Student: A lone tryptophan sits in a helix at the site we are looking at on UPF0147 protein JW754_03795.

The target sequence is: MTDKVKEAIELLEGILNDRGVPRNIKSSIEESMSTLNDPEESENVKLSTVISILDDASNDPNISLYARTKMWDVVSKLEELNR

The starting antibody Fv is: VH: QVQLVQSGAEVKKPGSSVKVSCKASGGSISLLRISWVRQAPGQGLEWMGWIVPLVGYANYAQKFQGRVIITADESSNTAYMELNSLKSEDTAVYYCAKEPIIIGPDGTLQFYDFIDIWGQGTMVTVSS VL: DIVLTQTPLSLPVSLGDQASISCRSSQSLLRSDGSSRLHWYLQKPGQSPKLLIYKASNRDSGVPDRFSGSGSGTDFTLKISRVEAEDLGVYFCSQSLVTMSSTFGAGTKLELK

Co-folded model of the target and the binder:
């Protein structure tokens, strides 16, 4: 488990605890957590997959404004990690 | 059709700041995502960041984080880009550009994720 | 960062020639909806860029049908079936795979020779 994967997990756990984030977005976070914990995937694939899942969630036409900005922040931080 | 008109050329000294304006006409800036892209003389295009004025959210390319501030004023229908701590390498034409927005039936936003209209550009020259 | 590599960097043509410009991405640009987030712009001398093709193959309104885009994933091509004088300038590919970031290719200069 790399430091980058640990940071990503901590970031996503913070969002799971955010009361303003709706359930369907938390489901995308849970899918992302499963990806990060997969022992058979490389770090780069894990982070890229999670970025893709969460970026798709941020573009959902039914997402609230609050949740959208939260997803934008999360994706931005994950992009920085995946450098 | 929305049009983007930028402020005029500027000559700046190293260490100073520049603030370029981008006024929209033919539509509300609130319905847009405005990107800023620069082009050094004889060089390619470099994305700097964007703003969604409706929500007041700005995002910046990592290279410019901490030096660029992108804002919008809905009352004047104008977006702004301020670049601080100017260096000679910042000499470039600065473009604002827009993406179309789709507002869904429930009022939610969807973005096209491509630039469709560019402003005319603003030359910023940084020299001692 | 996603790197876009354009080839050639300079493409000399005669009017009436077919032209072909390549853009290769360091990672797949395919989104979950099946679209490839690769776009093409033309910048004529002294002008700002203008959109030609979005999402790999869709022509923007008013773009002549002599322009066509193709490709998916990592390899993309812009073709001009019959070059006209108004087509001269620098062509850029651009990617928007992740909404929070974007990059441009270095450009391909289409010029007379």
């Amino acid at each position: 488990m790399t430091d980058k994967v640990k940071e990503a997990i901590e970031l996503l756990e913070g969002i799971l605890n955010d009361r303003g984030v709706p359930r369907n977005i938390k489901s995308s976070i849970e899918e992302s957590m499963s990806t990060l914990n997969d022992p058979e995937e490389s770090e780069n694939v894990k982070l890229s997959t999670v970025i893709s899942i969460l970026d798709d969630a941020s573009n959902d036409p039914n997402i609230s404004l609050y949740a959208r900005t939260k997803m934008w922040d999360v994706v931005s931080k994950l992009e920085e990690l995946n450098r | 059709q929305v049009q983007l008109v930028q402020s005029g050329a500027e000559v700046k000294k190293p260490g100073s700041s520049v603030k370029v304006s981008c006024k929209a006409s033919g539509g509300s800036i609130s319905l847009l995502r405005i990107s800023w892209v620069r082009q050094a003389p004889g060089q390619g295009l470099e994305w700097m960041g964007w703003i969604v004025p409706l929500v007041g959210y700005a995002n910046y390319a990592q290279k410019f984080q901490g030096r660029v501030i992108i804002t919008a004023d809905e009352s004047s229908n104008t977006a702004y880009m301020e670049l601080n701590s100017l260096k000679s390498e910042d000499t470039a034409v600065y473009y604002c550009a827009k993406e179309p927005i789709i507002i869904g039936p429930d009022g939610t936003l969807q973005f096209y994720d491509f630039i469709d209209i560019w402003g005319q550009g603003t030359m910023v020259t940084v020299s001692s | 960062d996603i790197v876009l590599t354009q080839t050639p960097l300079s493409l000399p043509v005669s009017l009436g020639d077919q032209a072909s410009i390549s853009c290769r991405s360091s990672q797949s640009l395919l989104r979950s909806d099946g679209s490839s987030r690769l776009h093409w712009y033309l910048q004529k001398p002294g002008q700002s860029p203008k959109l030609l093709i979005y999402k790999a193959s869709n022509r923007d309104s008013g773009v002549p049908d002599r322009f066509s885009g193709s490709g998916s994933g990592t390899d993309f091509t812009l073709k001009i079936s019959r070059v006209e004088a108004e087509d001269l300038g620098v062509y850029f590919c651009s990617q928007s795979l992740v909404t929070m970031s974007s990059t441009f290719g270095a450009g391909t200069k289409l010029e007379l020779k």

How should I read the results?

Tutor: The structures, and whether a change helps or hurts binding, are computed predictions that no experiment has checked. Numbering runs sequentially along each chain. Antibody residues are marked heavy or light, and all others are the target's.

Student: What does heavy V55I + heavy Y57I + light M100W do?

Tutor: These sit in CDR-H2 and CDR-L3, with unknown contacts because the starting design cannot be placed reliably. The mutant comes out behind in the prediction. Its placement is also uncertain, so no contact explains why.

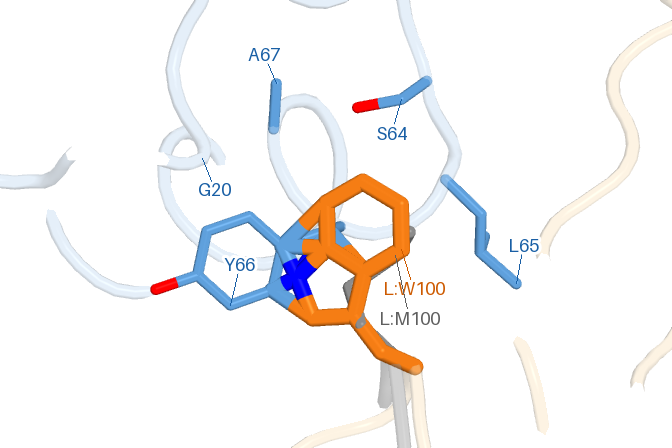
Light M100W near target Ser64, Leu65 and Tyr66, with the old binder laid onto the new pose, the old side chain gray, the new one orange and target residues blue. Only one of the repeated predictions is pictured each time, with dashes for its possible hydrogen bonds; the description keeps to bonds found in a majority of the models.

Student: And heavy L109Y + light L97M?

Tutor: Neither leucine, in CDR-H3 and CDR-L3 respectively, has known partners. Predicted affinity is about level, so the start remains the running best. Heavy Tyr109 rests on Leu65 and hydrogen-bonds to Arg68 through its own backbone, while light Met97 grazes Ser52 and Asp55, all without evident benefit.

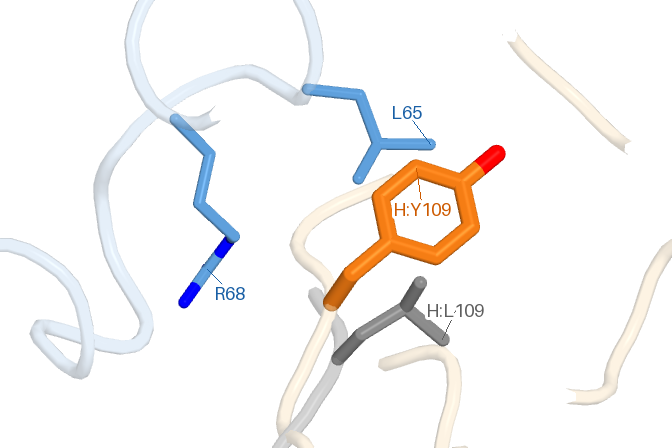
Heavy L109Y with target Leu65 and Arg68.

Student: What about heavy Y57Q + light S101D?

Tutor: Again the old contacts are unknown. The mutant is less likely to bind, by the model. It removes a ring from CDR-H2 and adds a negative charge to CDR-L3, but without a trustworthy structure the cause stays open.

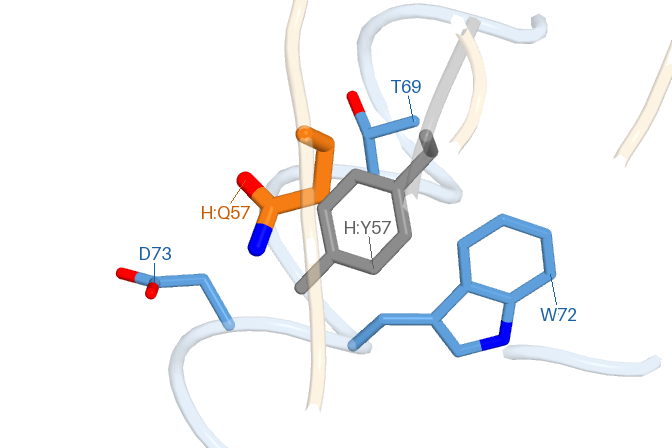
Heavy Y57Q with target Thr69, Trp72 and Asp73.

Student: How does heavy T108S + light V98R fare?

Tutor: These CDR-H3 and CDR-L3 residues have no established contacts either. Predicted affinity rises, and this becomes the running best. Heavy Ser108 brushes Pro61 and Asn62, and light Arg98 lies against Ile51. Arginine may suit a surface with acidic residues nearby, though either substitution could be responsible.

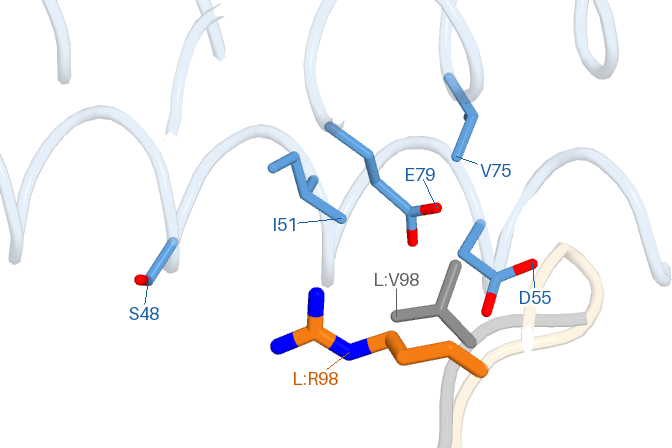
Light V98R with target Ile51, Asp55 and Glu79.

Student: From there, what of heavy R33Y + heavy Y57E + light R31G?

Tutor: Heavy Arg33 in CDR-H1 grazes Trp72, and light Arg31 in CDR-L1 skims Asp55, Asp56 and Asn59. Heavy Tyr57 lies against Trp72 and Asp73, hydrogen-bonding to the latter's backbone. Predicted affinity falls sharply, and the placement becomes unreliable. Adding a glutamate near Asp73 while removing two arginines plausibly makes a poor match for this acidic face.

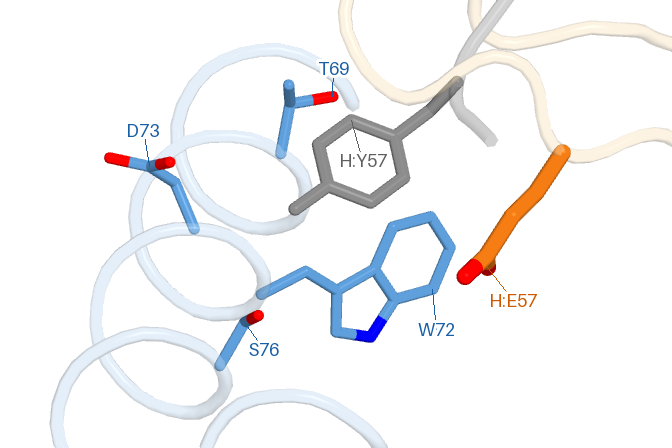
Heavy Y57E with target Thr69, Trp72, Asp73 and Ser76.

Student: And heavy F111W + light L97H + light T99K?

Tutor: Heavy Phe111 in CDR-H3 presses on Arg68 and Trp72, light Leu97 just reaches Asp55, and light Thr99 hydrogen-bonds to Asp55 and Asn59. This one comes out behind in the prediction, with no dependable structure. Lysine may be too long to reproduce threonine's bonds, or tryptophan too bulky for phenylalanine's space.

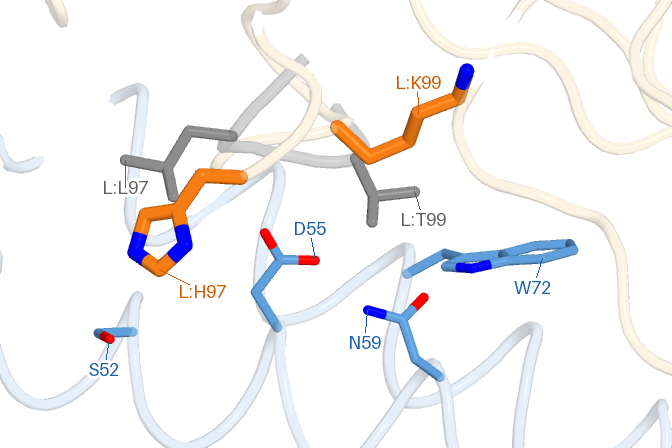
Light T99K + light L97H with target Ser52, Asp55, Asn59 and Trp72.

Student: What happens with heavy R33K + heavy V55M + heavy G104Y?

Tutor: Heavy Arg33 grazes Trp72, heavy Val55 sits on Leu65 and Thr69, and heavy Gly104 in CDR-H3 has no lasting partner. By the model, the mutant is more likely to bind, and all three substitutions carry forward. Heavy Met55 spans Leu65, Arg68 and Trp72, heavy Tyr104 brushes Pro61, and heavy Lys33 makes no stable contact. Elsewhere, heavy Tyr57 adds a hydrogen bond to Asp73 and light Thr99 meets Trp72, while heavy Gln110 leaves Pro61. Methionine's flexible, nonpolar reach may help, but its effect is not isolated.

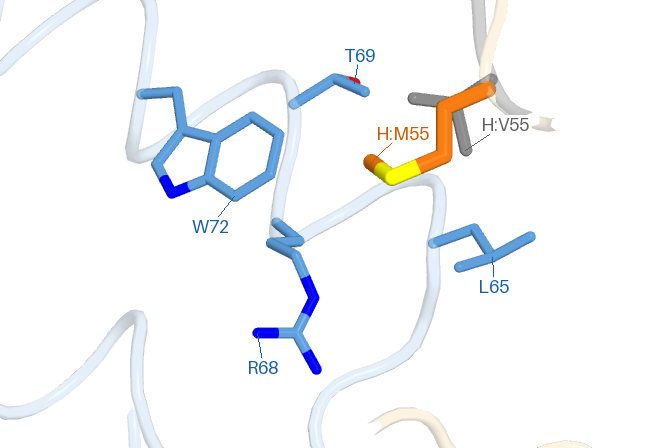
Heavy V55M with target Leu65, Arg68, Thr69 and Trp72.

Student: How about light R31K + light R98G?

Tutor: Light Arg31 now forms salt bridges with Asp55 and Asp56, and light Arg98 leans on Ile51. The prediction puts this mutant far behind. Light Lys31 keeps the bridges, whereas light Gly98 loses Ile51 and only skims Asp55. That suggests the cost lies with glycine, which removes a side chain and may loosen the loop.

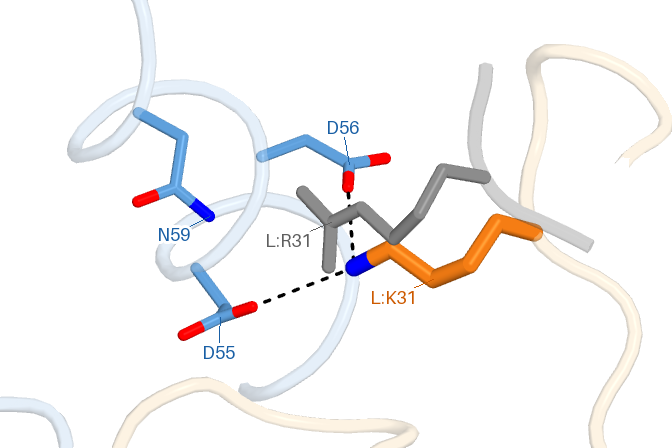
Light R31K with target Asp55, Asp56 and Asn59.

Student: And heavy Y57H + heavy L109F + light R31M?

Tutor: Heavy Tyr57 covers Thr69, Trp72 and Asp73, hydrogen-bonding to the last. Heavy Leu109 rests on Leu65, its backbone bonding to Pro61 and Arg68, and light Arg31 has its salt bridges. Predicted affinity drops steeply, leaving no credible pose. Methionine cannot form salt bridges, though the two new rings may also fit poorly.

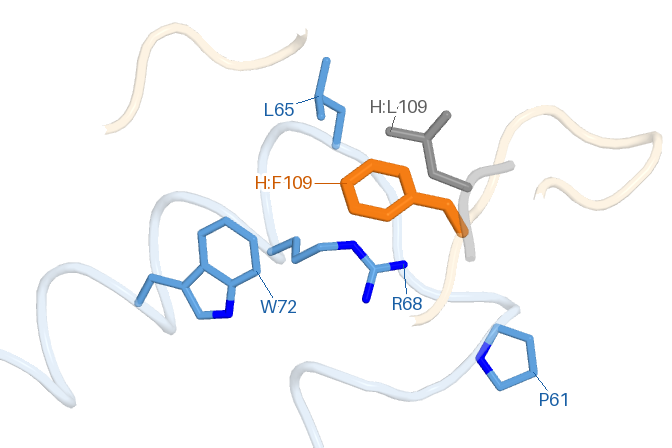
Heavy L109F with target Pro61, Leu65, Arg68 and Trp72.

Student: What does heavy W50Y + heavy D106Q + heavy S108K give?

Tutor: Heavy Trp50 in CDR-H2 lies against Trp72. In CDR-H3, heavy Asp106 grazes Asn62 and heavy Ser108 sits on Pro61. Binding is less likely, by the model. Heavy Tyr50 keeps Trp72, heavy Gln106 has no regular partner, and heavy Lys108 meets Pro61 and hydrogen-bonds to Asn62. Light Arg98 even gains a salt bridge to Glu79. However, heavy Met55 leaves Leu65, and heavy Tyr57 loses Thr69 and a bond to Asp73. The new polar contacts perhaps fail to repay the lost packing.

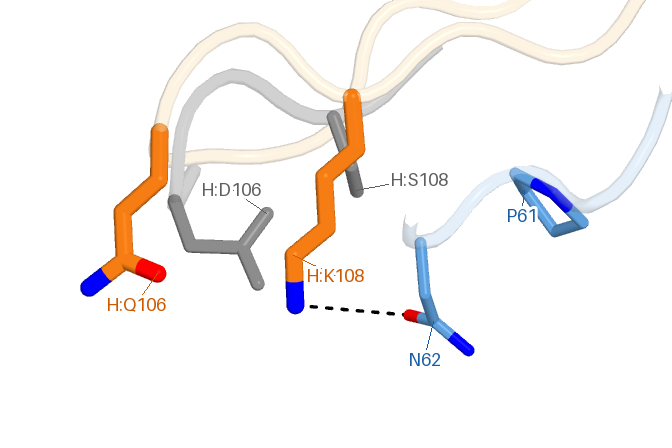
Heavy S108K + heavy D106Q with target Pro61 and Asn62.

Student: What about heavy Y104R + heavy S108T + light T99R?

Tutor: Heavy Tyr104 brushes Pro61 and heavy Ser108 rests on it. Light Thr99 hydrogen-bonds to Asp55 and Asn59 and sits against Trp72. The mutant comes out far behind in the prediction and cannot be placed with confidence. Arginine may be too large for threonine's niche despite its complementary charge, although the heavy substitutions could contribute.

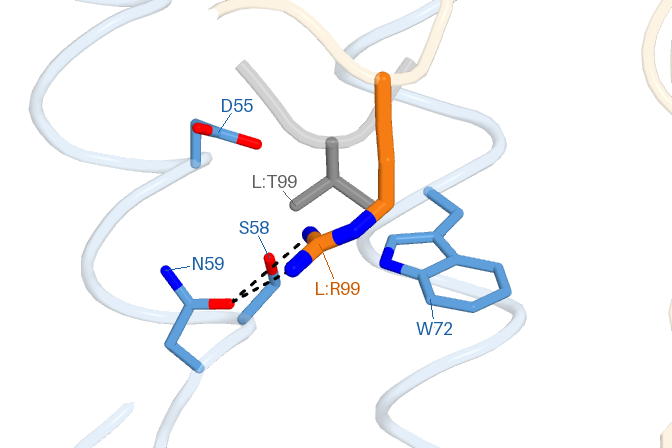
Light T99R with target Asp55, Ser58, Asn59 and Trp72.

Student: And heavy Y57L + heavy L109Q?

Tutor: Heavy Tyr57 still covers Thr69, Trp72 and Asp73, and heavy Leu109 touches Leu65, with backbone bonds to Pro61 and Arg68. This pair comes out ahead in the prediction and becomes the running best. Heavy Leu57 fits against Trp72 and Asp73 without hydrogen bonds. Heavy Gln109 keeps Leu65 and hydrogen-bonds to Arg68 and the backbone of Ile63. Heavy Leu54 takes over Leu65 from heavy Met55, heavy Asn59 and light Met100 gain Ser76, and light Arg31 loses its salt bridges. Glutamine's amide can both donate and accept hydrogen bonds, and the smaller leucine may let CDR-H2 settle, but their shares cannot be separated.

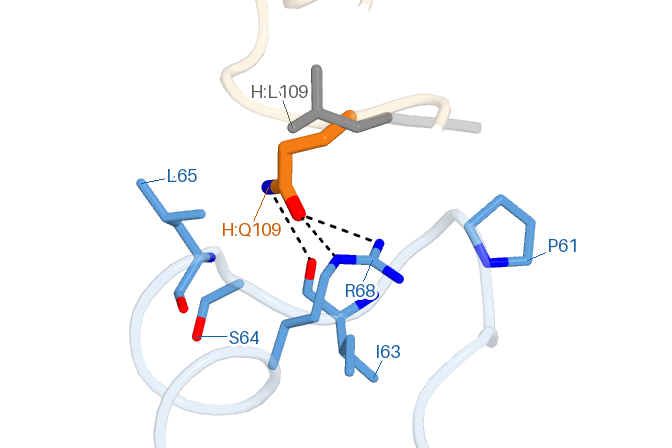
Heavy L109Q with target Pro61, Ile63, Leu65 and Arg68.

Student: How does heavy M55N + heavy L57Y + heavy D113H do?

Tutor: Heavy Met55 lies across Arg68, Thr69 and Trp72, heavy Leu57 meets Trp72 and Asp73, and heavy Asp113 in CDR-H3 skims target Asn59. There is a large fall in predicted affinity. Heavy Tyr57 regains Thr69 and the bond to Asp73's backbone, and heavy His113 hydrogen-bonds to target Asn59, but heavy Asn55 touches only Leu65. Losing methionine's packing may outweigh the added bonds.

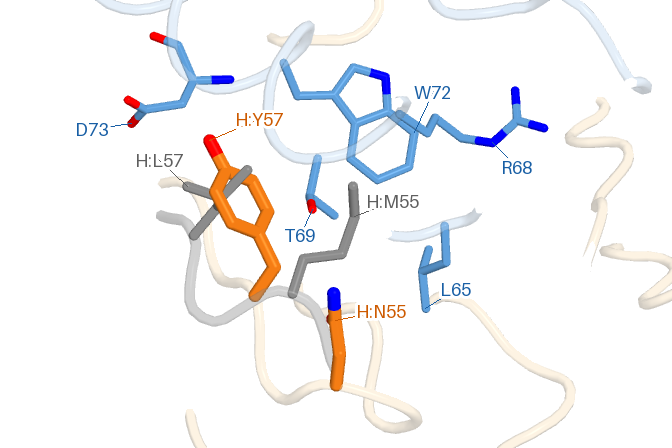
Heavy L57Y + heavy M55N with target Leu65, Arg68, Thr69, Trp72 and Asp73.

Student: And heavy L57Y + light S35T + light M100L?

Tutor: Heavy Leu57 sits on Trp72 and Asp73, light Ser35 in CDR-L1 has no persistent contact, and light Met100 stretches over Trp72, Val75, Ser76 and Glu79. The model makes this mutant less likely to bind. Heavy Tyr57 hydrogen-bonds to Asp73 and Trp72's backbone, and light Thr35 stays unengaged. Light Leu100 misses Glu79, and heavy Asn59 loses its hydrogen bond to Ser76. Either loss might matter.

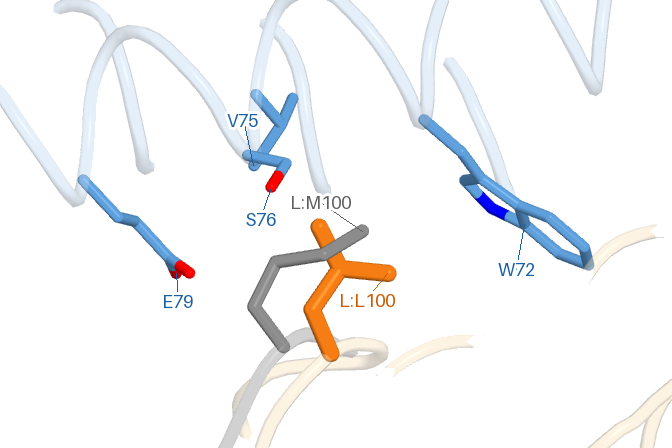
Light M100L with target Trp72, Val75, Ser76 and Glu79.

Student: What of heavy M55N + heavy L57Y + light T99S?

Tutor: All three old residues touch Trp72, and light Thr99 also bonds to Asp55 and Asn59. Predicted affinity falls a long way. Heavy Asn55 meets Leu65 and hydrogen-bonds to Thr69 but leaves Arg68 and Trp72. Heavy Tyr57 bonds to Asp73's backbone, while heavy Asn59 loses Ser76. Light Ser99 keeps the side-chain bonds but drops its backbone bond to Asp55. Asparagine again looks a poor substitute for methionine, though both times it arrives with tyrosine.

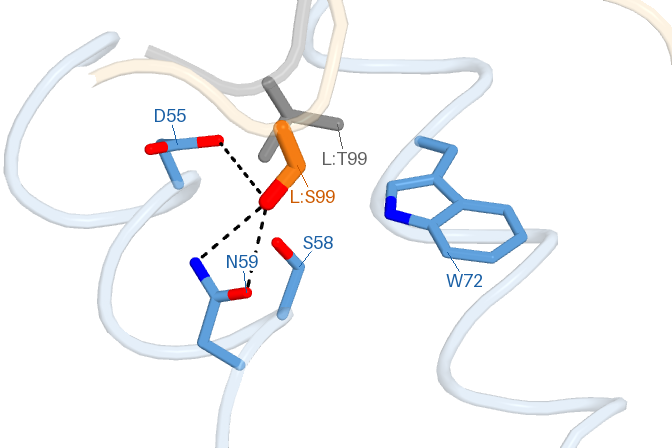
Light T99S with target Asp55, Ser58, Asn59 and Trp72.

Student: What does heavy L57Y + light M100L do by itself?

Tutor: Heavy Leu57 meets Trp72 and Asp73, and light Met100 reaches from Trp72 to Glu79. The pair lands far behind in the prediction. Heavy Tyr57 rests on Thr69 and Trp72 without hydrogen bonds, light Leu100 again misses Glu79, and heavy Asn59 again loses Ser76. Shorter reach and a bulkier ring may both cost something. The version with light S35T suffers less, which that residue's contacts do not explain.

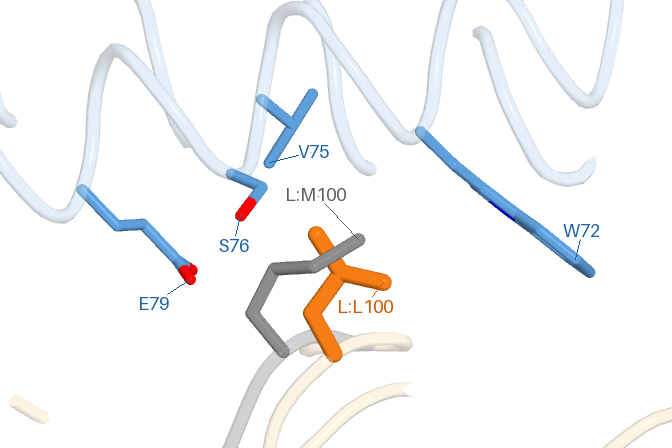
Light M100L beside target Trp72, Val75, Ser76 and Glu79.

Student: How about heavy M55V + light R98V + light M100R?

Tutor: Both methionines lie on Trp72 and its helix, while light Arg98 lightly touches Ser48, Ile51, Ser52, Asp55 and Glu79. The mutant is much less likely to bind, by the model, and its placement is unresolved. Removing both methionines plausibly disrupts the packing around Trp72.

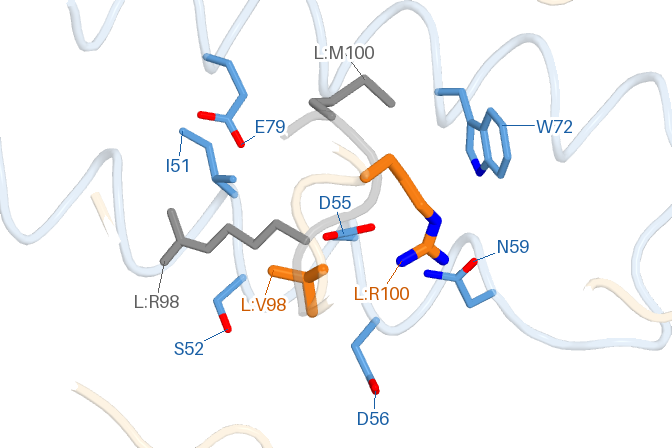
Light M100R + light R98V, laid onto the earlier design's pose, with target Ile51, Asp55, Trp72 and Glu79.

Student: And heavy L57G + light R98Y?

Tutor: Heavy Leu57 rests on Trp72 and Asp73, and light Arg98 skims the patch around Ile51, Asp55 and Glu79. Predicted affinity falls markedly, and no reliable pose emerges. Glycine has no side chain to pack and tyrosine no positive charge, so either could be responsible.

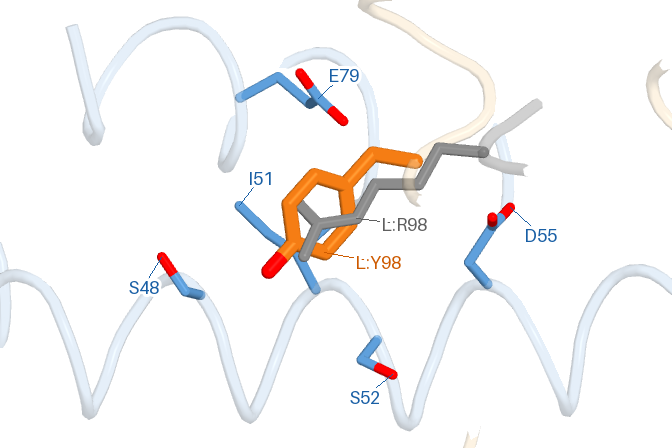
Light R98Y with target Ser48, Ile51, Ser52, Asp55 and Glu79.

Student: Which design is best overall?

Tutor: It carries heavy R33K + heavy V55M + heavy Y57L + heavy G104Y + heavy T108S + heavy L109Q + light V98R. It comes out far ahead of the start in the prediction, with moderate confidence in its modelled interface.

Its sequence is: VH: QVQLVQSGAEVKKPGSSVKVSCKASGGSISLLKISWVRQAPGQGLEWMGWIVPLMGLANYAQKFQGRVIITADESSNTAYMELNSLKSEDTAVYYCAKEPIIIYPDGSQQFYDFIDIWGQGTMVTVSS VL: DIVLTQTPLSLPVSLGDQASISCRSSQSLLRSDGSSRLHWYLQKPGQSPKLLIYKASNRDSGVPDRFSGSGSGTDFTLKISRVEAEDLGVYFCSQSLRTMSSTFGAGTKLELK

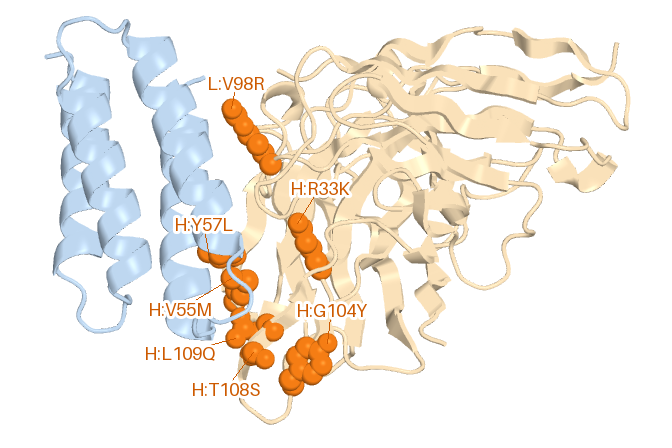
The whole final complex, with the target pale blue, the binder pale orange and side chains that differ from the start as orange spheres.

Student: So what does this target want from a binder?

Tutor: The predictions favor nonpolar packing around Trp72, from aromatic heavy Trp50 and heavy Phe111, flexible heavy Met55 and light Met100, and compact heavy Leu57. Around that core they favor neutral hydrogen-bonding side chains: heavy Gln109 for Ile63 and Arg68, heavy Asn59 for Ser76, light Ser32 for Asp56, and light Thr99 for target Asp55 and Asn59. Arginine seems preferred at light 98, despite its slight contacts.

They disfavor mutants that replace either methionine, put a long positive side chain at light 99, remove light Arg98, or put glycine, glutamate or a restored tyrosine at heavy 57. Because substitutions come in groups, each preference is an inference. The recurring pattern is that extra hydrogen bonds do not lift predicted affinity when packing along the Trp72 helix is lost.